Side-chain preferences of a nanobody against a nucleotidyl transferase domain protein

The target was a polymerase nucleotidyl transferase domain-containing protein from Acidobacteriota: MQDFILAKRAEIADLCRKHHVRRLSIFGSAVRGDFDPATSDIDLLVEFSPQQVSGYSKNFWALEDSIVRLFGRKVDLIAEGSIKNPYILRRIQEQRQQLYAA

The starting binder was a 122-residue nanobody: QVQLQESGGGLVQAGGSLRLSCAVSGSIIDPNLMGWYRQAPGKQREFVASIFGNGITNYRDSVKGRFTISRDNAKNTVYLQMNSLKPEDTAVYYCNAKGFTDVEPLGVNNYWGQGTQVTVSS

Structure prediction before any mutation:
């Protein structure tokens, strides 16, 4: 996991609590070692608390926007329950690293 | 090689209805978020509606109750049913899809259609 992400772990935890996140994980180039500081996005996987059916989309977009502002770079936030392809799910599980758990 | 093709735009009287379609083809795998944006002349592109792979929807406040987003996962197609149209809804409507294009290396991308014109006359 890239050092600049680890340096912001406390701020990420505050955002996750604010937006009712149960678990936040990172995957993609930021954990694989092929991260390009000039061009790479931050790929995140989010699971919200099961009680957050109402306001789900609001929390999703607000969380993504807040993390973009925190790092000053593009973030692709992916809802864990929205992924259906089993090969994609397997690849994420192989590389994901936890940033936050409630 | 991901392509988004919008259709269903056109000219309609105020109070009328249109149904937009956006078919997603090519190498996109598992589009987990799809949506519609619009841009009127001289204005910035603005969010209209979105739908997650799990069926959760979100709408711009000014279209709630008038517009309905839906998707057909078997066809990789998203729809926007627009009812009670107003002149202020006049814009080019763009389809957007976020999803994976590769398993190795795993990558997430956003794709945009070319847009379809919606014109609402008073």
């Amino acid at each position: 996991m890239q050092d600049f992400i680890l340096a912001k772990r406390a701020e990420i935890a505050d955002l996750c609590r604010k937006h009712h996140v149960r678990r936040l994980s990172i995957f993609g180039s930021a954990v694989r070692g092929d991260f390009d500081p000039a061009t790479s996005d931050i790929d995140l996987l989010v699971e919200f608390s099961p009680q957050q059916v109402s306001g789900y989309s609001k929390n999703f977009w607000a969380l993504e926007d807040s993390i973009v502002r925190l790092f000053g770079r593009k973030v692709d936030l992916i809802a864990e329950g929205s992924i259906k392809n089993p090969y994609i799910l397997r690849r994420i599980q192989e590389q994901r690293q936890q940033l936050y758990a409630a | 090689q991901v392509q988004l093709q919008e259709s269903g735009g056109g000219l309609v009287q105020a109070g009328g209805s249109l149904r937009l379609s956006c078919a997603v083809s090519g190498s996109i795998i598992d589009p987990n978020l799809m949506g519609w944006y619009r841009q009127a002349p001289g204005k910035q592109r603005e969010f209209v509606a979105s739908i997650f792979g799990n069926g959760i929807t979100n709408y711009r406040d000014s279209v709630k109750g008038r517009f309905t987003i839906s998707r057909d996962n078997a066809k990789n197609t998203v729809y926007l049913q627009m009812n009670s149209l107003k002149p202020e809804d006049t814009a080019v409507y763009y389809c957007n899809a976020k999803g994976f294009t590769d398993v190795e290396p795993l990558g997430v991308n956003n794709y945009w259609g070319q847009g379809t014109q919606v014109t609402v006359s008073s």

The site combined hydrophobic target surfaces (Y56, F60 and W61; F27, I78, I88 and I92), the acidic D43, E64 and D76, and a loop from I83 to N85. All structures and binding effects here were predicted by computation, and none should be taken as an experimental finding. Numbering is sequential along each chain, not by an antibody scheme. Each variant carried binder swaps made on the reference, the best design up to that point.

1. The first variant combined D to N at position 30, S to A at 50, N to S at 54 and E to Y at 104. D30 had hydrogen-bonded to the backbone of target K84 and N85, E104 had salt-bridged target R91, and the others had made marginal contact. Predicted affinity fell far below the reference. No reliable pose emerged, but losing either acid may have mattered.

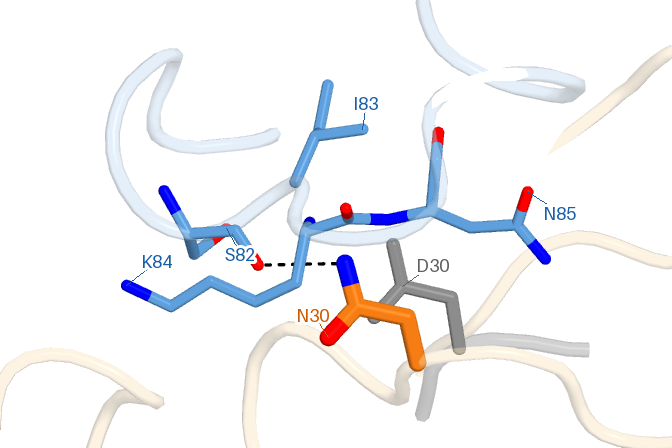
D to N at position 30 beside target S82 to N85, with the old side chain gray, the new orange and the target blue. Each close-up shows one of several predicted models, with close polar atoms joined by dashes; the text goes by what most predictions agree on, which may be fewer bonds.

2. The changes were L to I at position 33, G to Y at 53, P to W at 105 and V to R at 108. L33 had rested against target F60 and W61, and V108 against target F27, D76 and I78, while the others only grazed the surface. The modelled hold was looser. The pose was uncertain, leaving crowding by larger side chains a conjecture.

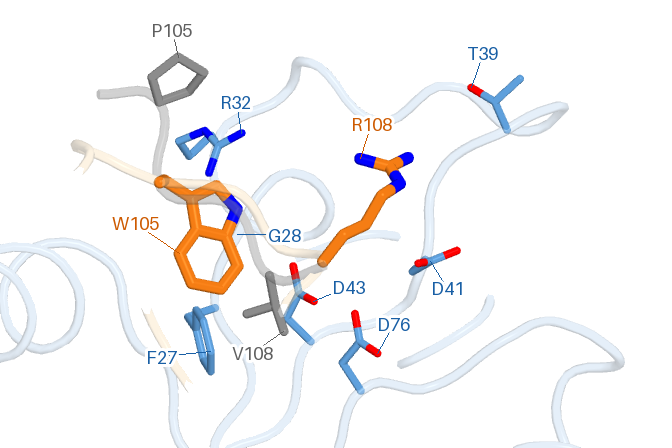
V to R at position 108 and P to W at 105, near target F27, R32 and D76.

3. This variant took N to Q at position 32, S to D at 50, G to M at 53 and F to Y at 100. N32 had contacted target I78 and S82, and F100 had nestled among target F27, I83, I88 and I92. Binding was predicted to weaken greatly. No dependable structure resulted, though a hydroxyl might have suited that oily pocket poorly.

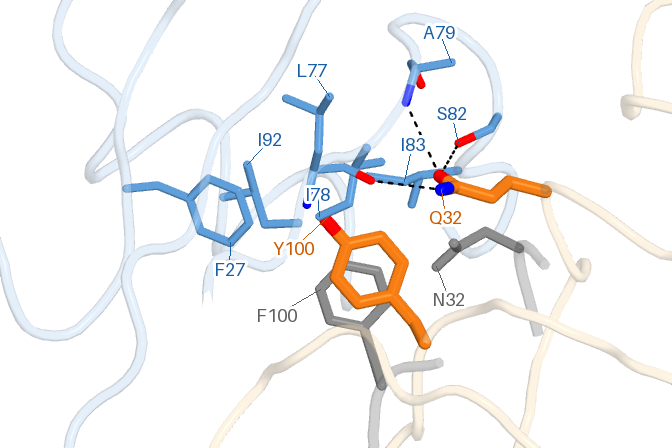
F to Y at position 100 and N to Q at 32, near target F27, I78 and S82.

4. Next came L to V at position 33, G to S at 53, V to P at 103 and G to D at 107. Only L33, against target F60 and W61, had made substantial contact. Computed affinity was lowered. The binder could not be placed confidently; valine may have been too short to reach those rings.

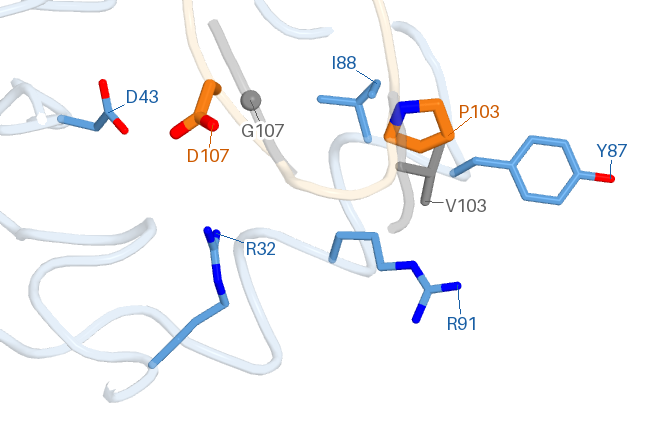
V to P at position 103 and G to D at 107, near target D43, Y87 and R91.

5. The swaps were G to S at position 53, N to I at 58, K to R at 98 and N to H at 109. N58 had touched target S57, while K98 had salt-bridged target E64 and hydrogen-bonded to the target's L77 backbone. The predicted hold was tighter, making this the reference. R98 kept those interactions and also bridged target D76, I58 reached target W61, and S53 hydrogen-bonded to the target's S82 backbone. H109 made no steady contact. Arginine's broad charged group plausibly suited the paired acids, although no swap was isolated.

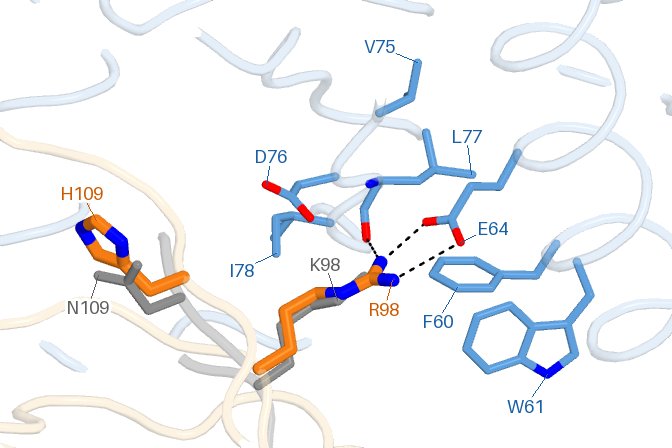
K to R at position 98 and N to H at 109, with target E64, D76 and L77.

6. This variant carried N to E at position 54, I to V at 58, R to K at 98 and F to V at 100. I58 had touched target S57 and W61, R98 had bridged both acids, and F100 had occupied the hydrophobic pocket. Modelled binding weakened sharply. No trustworthy pose emerged, but an underfilled pocket and a lost bridge were possible causes.

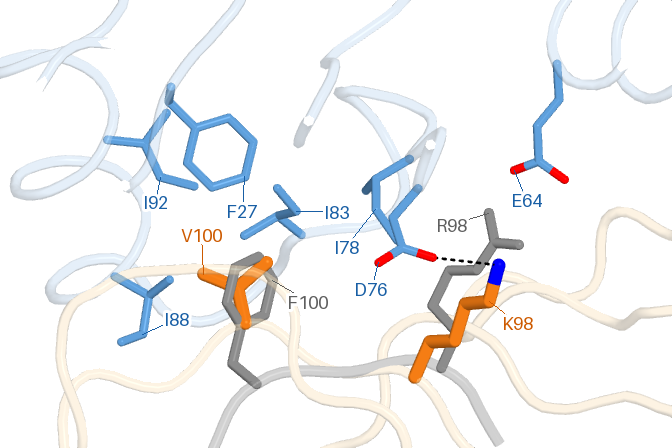
R to K at position 98 and F to V at 100, near target F27, E64, D76 and I88.

7. Next were L to F at position 33, I to F at 56, P to H at 105 and L to Q at 106. The old residues had respectively touched target F60 and W61; Y56; R32; and R32, R91 and I92. Predicted affinity was lowered. F33 lost target W61, and Q106 lost target I92 while hydrogen-bonding to target Q95. New polar contacts apparently could not replace hydrophobic packing.

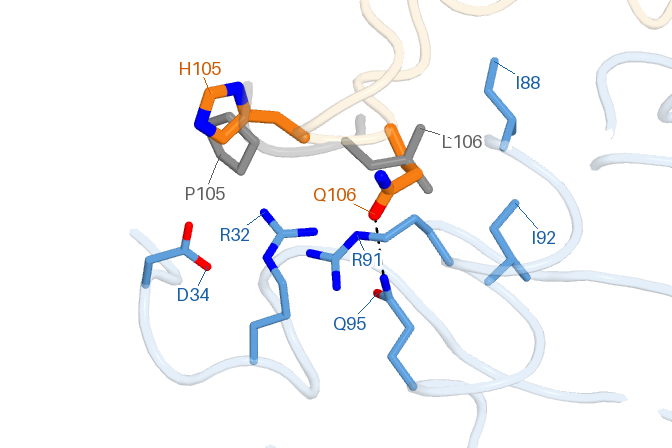
L to Q at position 106 and P to H at 105, near target R32, I92 and Q95.

8. The changes were D to K at position 30, L to V at 33, F to H at 100 and L to I at 106. D30 had touched target N85, and the others had covered both hydrophobic surfaces. The computed hold was far looser. The pose was unresolved, though polar histidine in the pocket may have contributed.

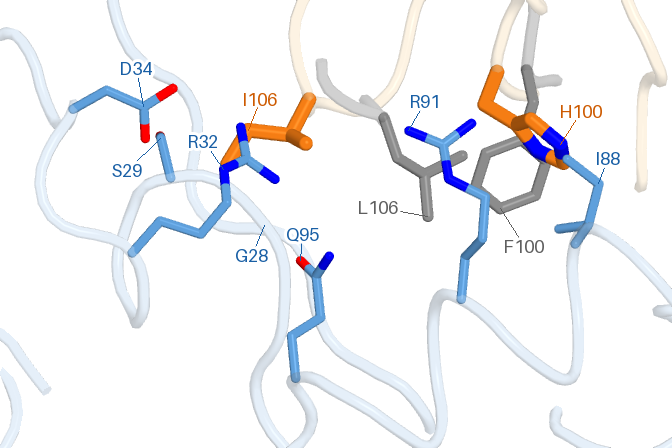
L to I at position 106 and F to H at 100, laid onto the reference pose near target R32, I88 and R91.

9. This variant took P to I at position 31, D to S at 102, V to T at 103 and G to K at 107. G107 had grazed target D43, and the rest had lacked steady contact. Predicted binding improved greatly, and this became the reference. The new residues still made little or no contact, but binder N32 gained hydrogen bonds to the backbone of target A79 and S82. Their own contacts did not explain the gain; loop shape, or more positive charge near the target's acids, might have.

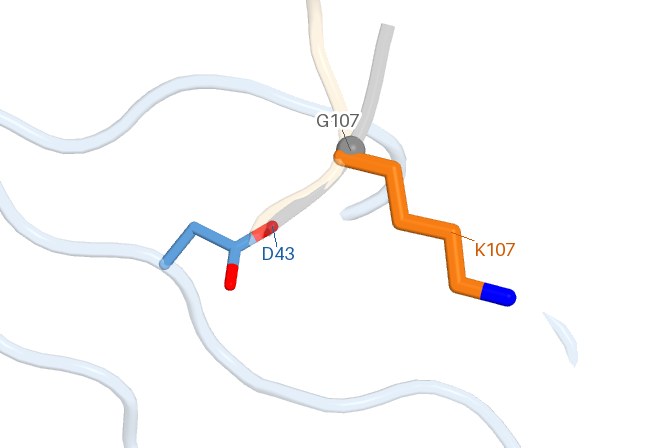
G to K at position 107, beside target D43.

10. Next came D to E at position 30, S to G at 50, I to V at 58 and L to M at 106. On the target, D30 had gripped the I83 to N85 loop, S50 had grazed W61, I58 had touched S57 and W61, and L106 had met R91, I92 and Q95. Modelled affinity dropped steeply. Those contacts mostly survived, but binder R98 lost its bridge to target D76, and binder N32 its bond to target A79, suggesting an indirect disturbance.

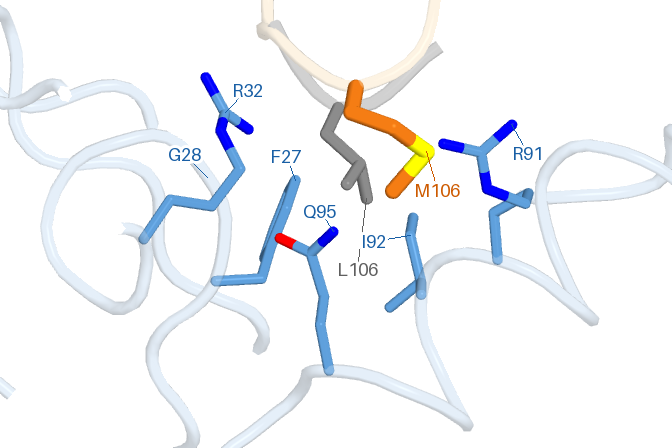
L to M at position 106, near target R91, I92 and Q95.

11. The swaps were L to N at position 33, T to V at 57, R to M at 98 and F to W at 100. L33 had met the target's aromatic rings, R98 its acids and F100 its pocket, while T57 was peripheral. The predicted hold was much looser. N33 lost steady contact, M98 formed no salt bridges, and W100 stayed in the pocket but lost target F27. Any of these losses could have been responsible.

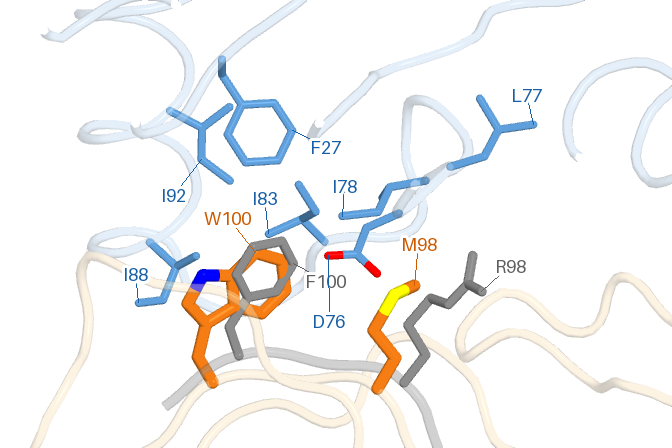
F to W at position 100 and R to M at 98, near target F27, D76 and I78.

12. This variant carried D to R at position 30, L to P at 33, and F to W at both 52 and 100. D30 had bonded to the target loop, F52 had touched target F60, A79 and S82, and L33 and F100 had covered the hydrophobic surfaces. Computed binding weakened severely. No reliable pose was found; backbone strain from proline or excess bulk were possible reasons.

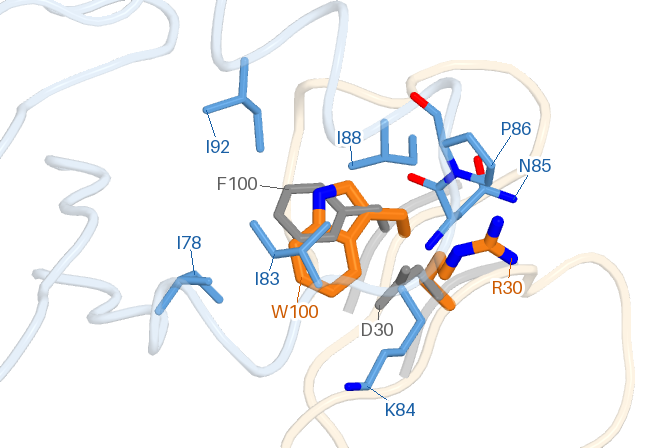
D to R at position 30 and F to W at 100, laid onto the reference pose near target K84, N85 and I88.

13. Next were N to S at position 32 and N to V at 54. N32 had touched target I78 and S82 and bonded to the target's A79 and S82 backbone, while N54 had skimmed target G81, S82 and K84. Predicted affinity was raised, giving a new reference. S32 kept the packing without the hydrogen bonds, V54 remained peripheral, and binder F100 gained target I83. The smaller serine perhaps let the binder settle closer.

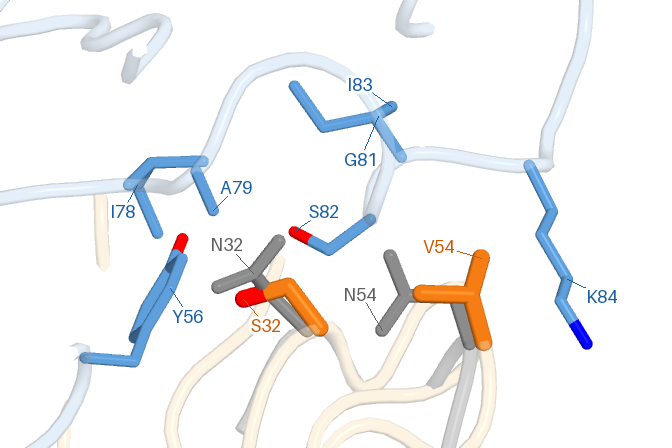
N to S at position 32 and N to V at 54, near target I78, A79 and S82.

14. The changes were D to E at position 30, V to R at 54, Y to W at 59 and L to V at 106. D30 had held the target loop, L106 had lain against target R91, I92 and Q95, and the others had made little or no contact. The modelled hold was far looser. R54 and W59 added hydrogen bonds to target G81 and S57, but binder R98 lost its bridge to target D76 and binder F100 lost target I78. These central losses may have outweighed gains at the rim.

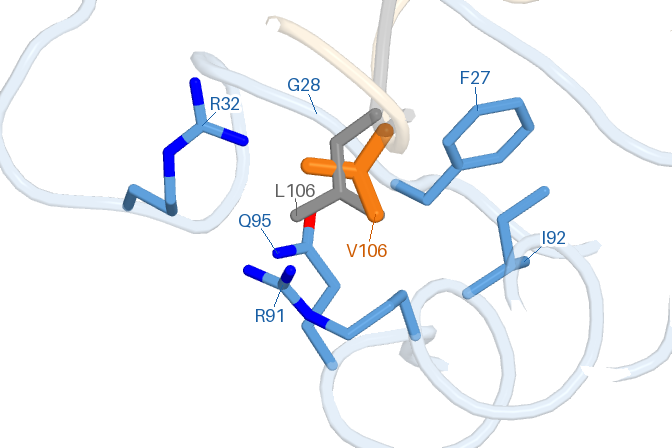
L to V at position 106, near target F27, R91 and I92.

15. This variant took D to L at position 30, I to L at 58, S to H at 102 and V to I at 108. On the target, D30 had bonded to the loop, I58 had touched S57, F60 and W61, S102 had grazed Y87, and V108 had met F27, D43, D76 and I78. Predicted binding weakened greatly. Packing largely persisted, but L30 made no hydrogen bonds and binder R98 again lost its bridge to target D76, both plausible causes.

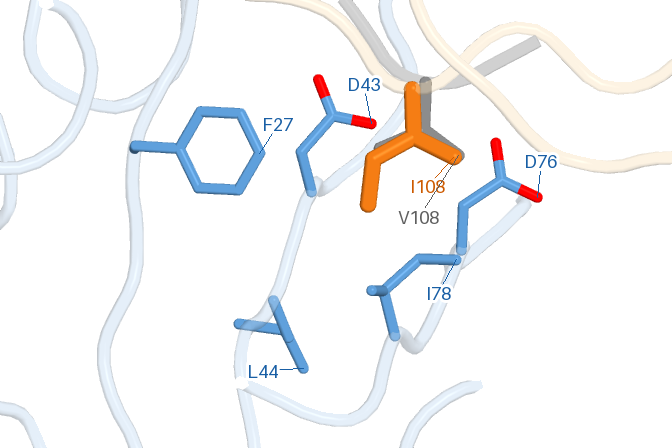
V to I at position 108, near target F27, D43, D76 and I78.

16. Next came I to V at position 29 and S to N at 32. I29 had touched target I88, and S32 target I78 and S82. Predicted affinity was about the same, so the reference stood. V29 kept its contact and N32 regained a bond to the target's A79 backbone, suggesting that this bond added little overall.

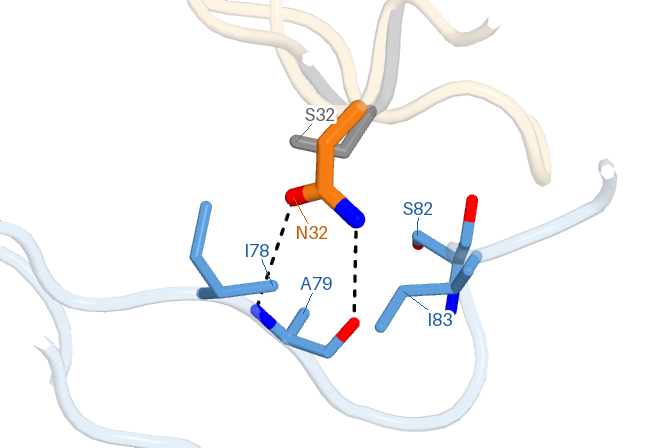
S to N at position 32, near target I78, A79 and S82.

The best design was variant 13, which also inherited the swaps of variants 5 and 9 and was predicted to bind far better than the start: QVQLQESGGGLVQAGGSLRLSCAVSGSIIDISLMGWYRQAPGKQREFVASIFSVGITIYRDSVKGRFTISRDNAKNTVYLQMNSLKPEDTAVYYCNARGFTSTEPLKVHNYWGQGTQVTVSS

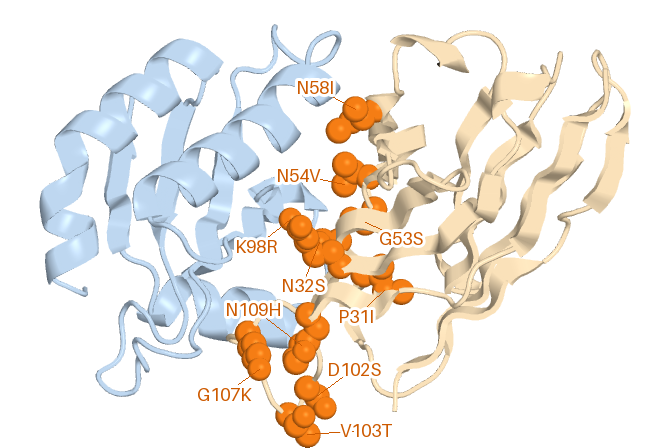
The final complex, with the target pale blue, the binder pale orange and side chains differing from the start as orange spheres.

Against this target, the predictions favored a binder with closely fitted hydrophobic side chains. F100 filled the target's pocket, flanked by L106 and V108, while L33, F52, I56 and I58 covered target Y56, F60 and W61. The favored polar anchors were binder R98 between target E64 and D76, and binder D30 and S53 against the target backbone. Serine or asparagine served at position 32, and the largest gain came from loop positions with almost no direct contact.

The predictions argued against replacing binder D30, L33, F100 or L106, even with similar residues, and against disturbing the bridge from R98 to target D76. Every variant that did so fared worse, sometimes despite new hydrogen bonds, although swaps always came in groups and their individual roles remained inferences.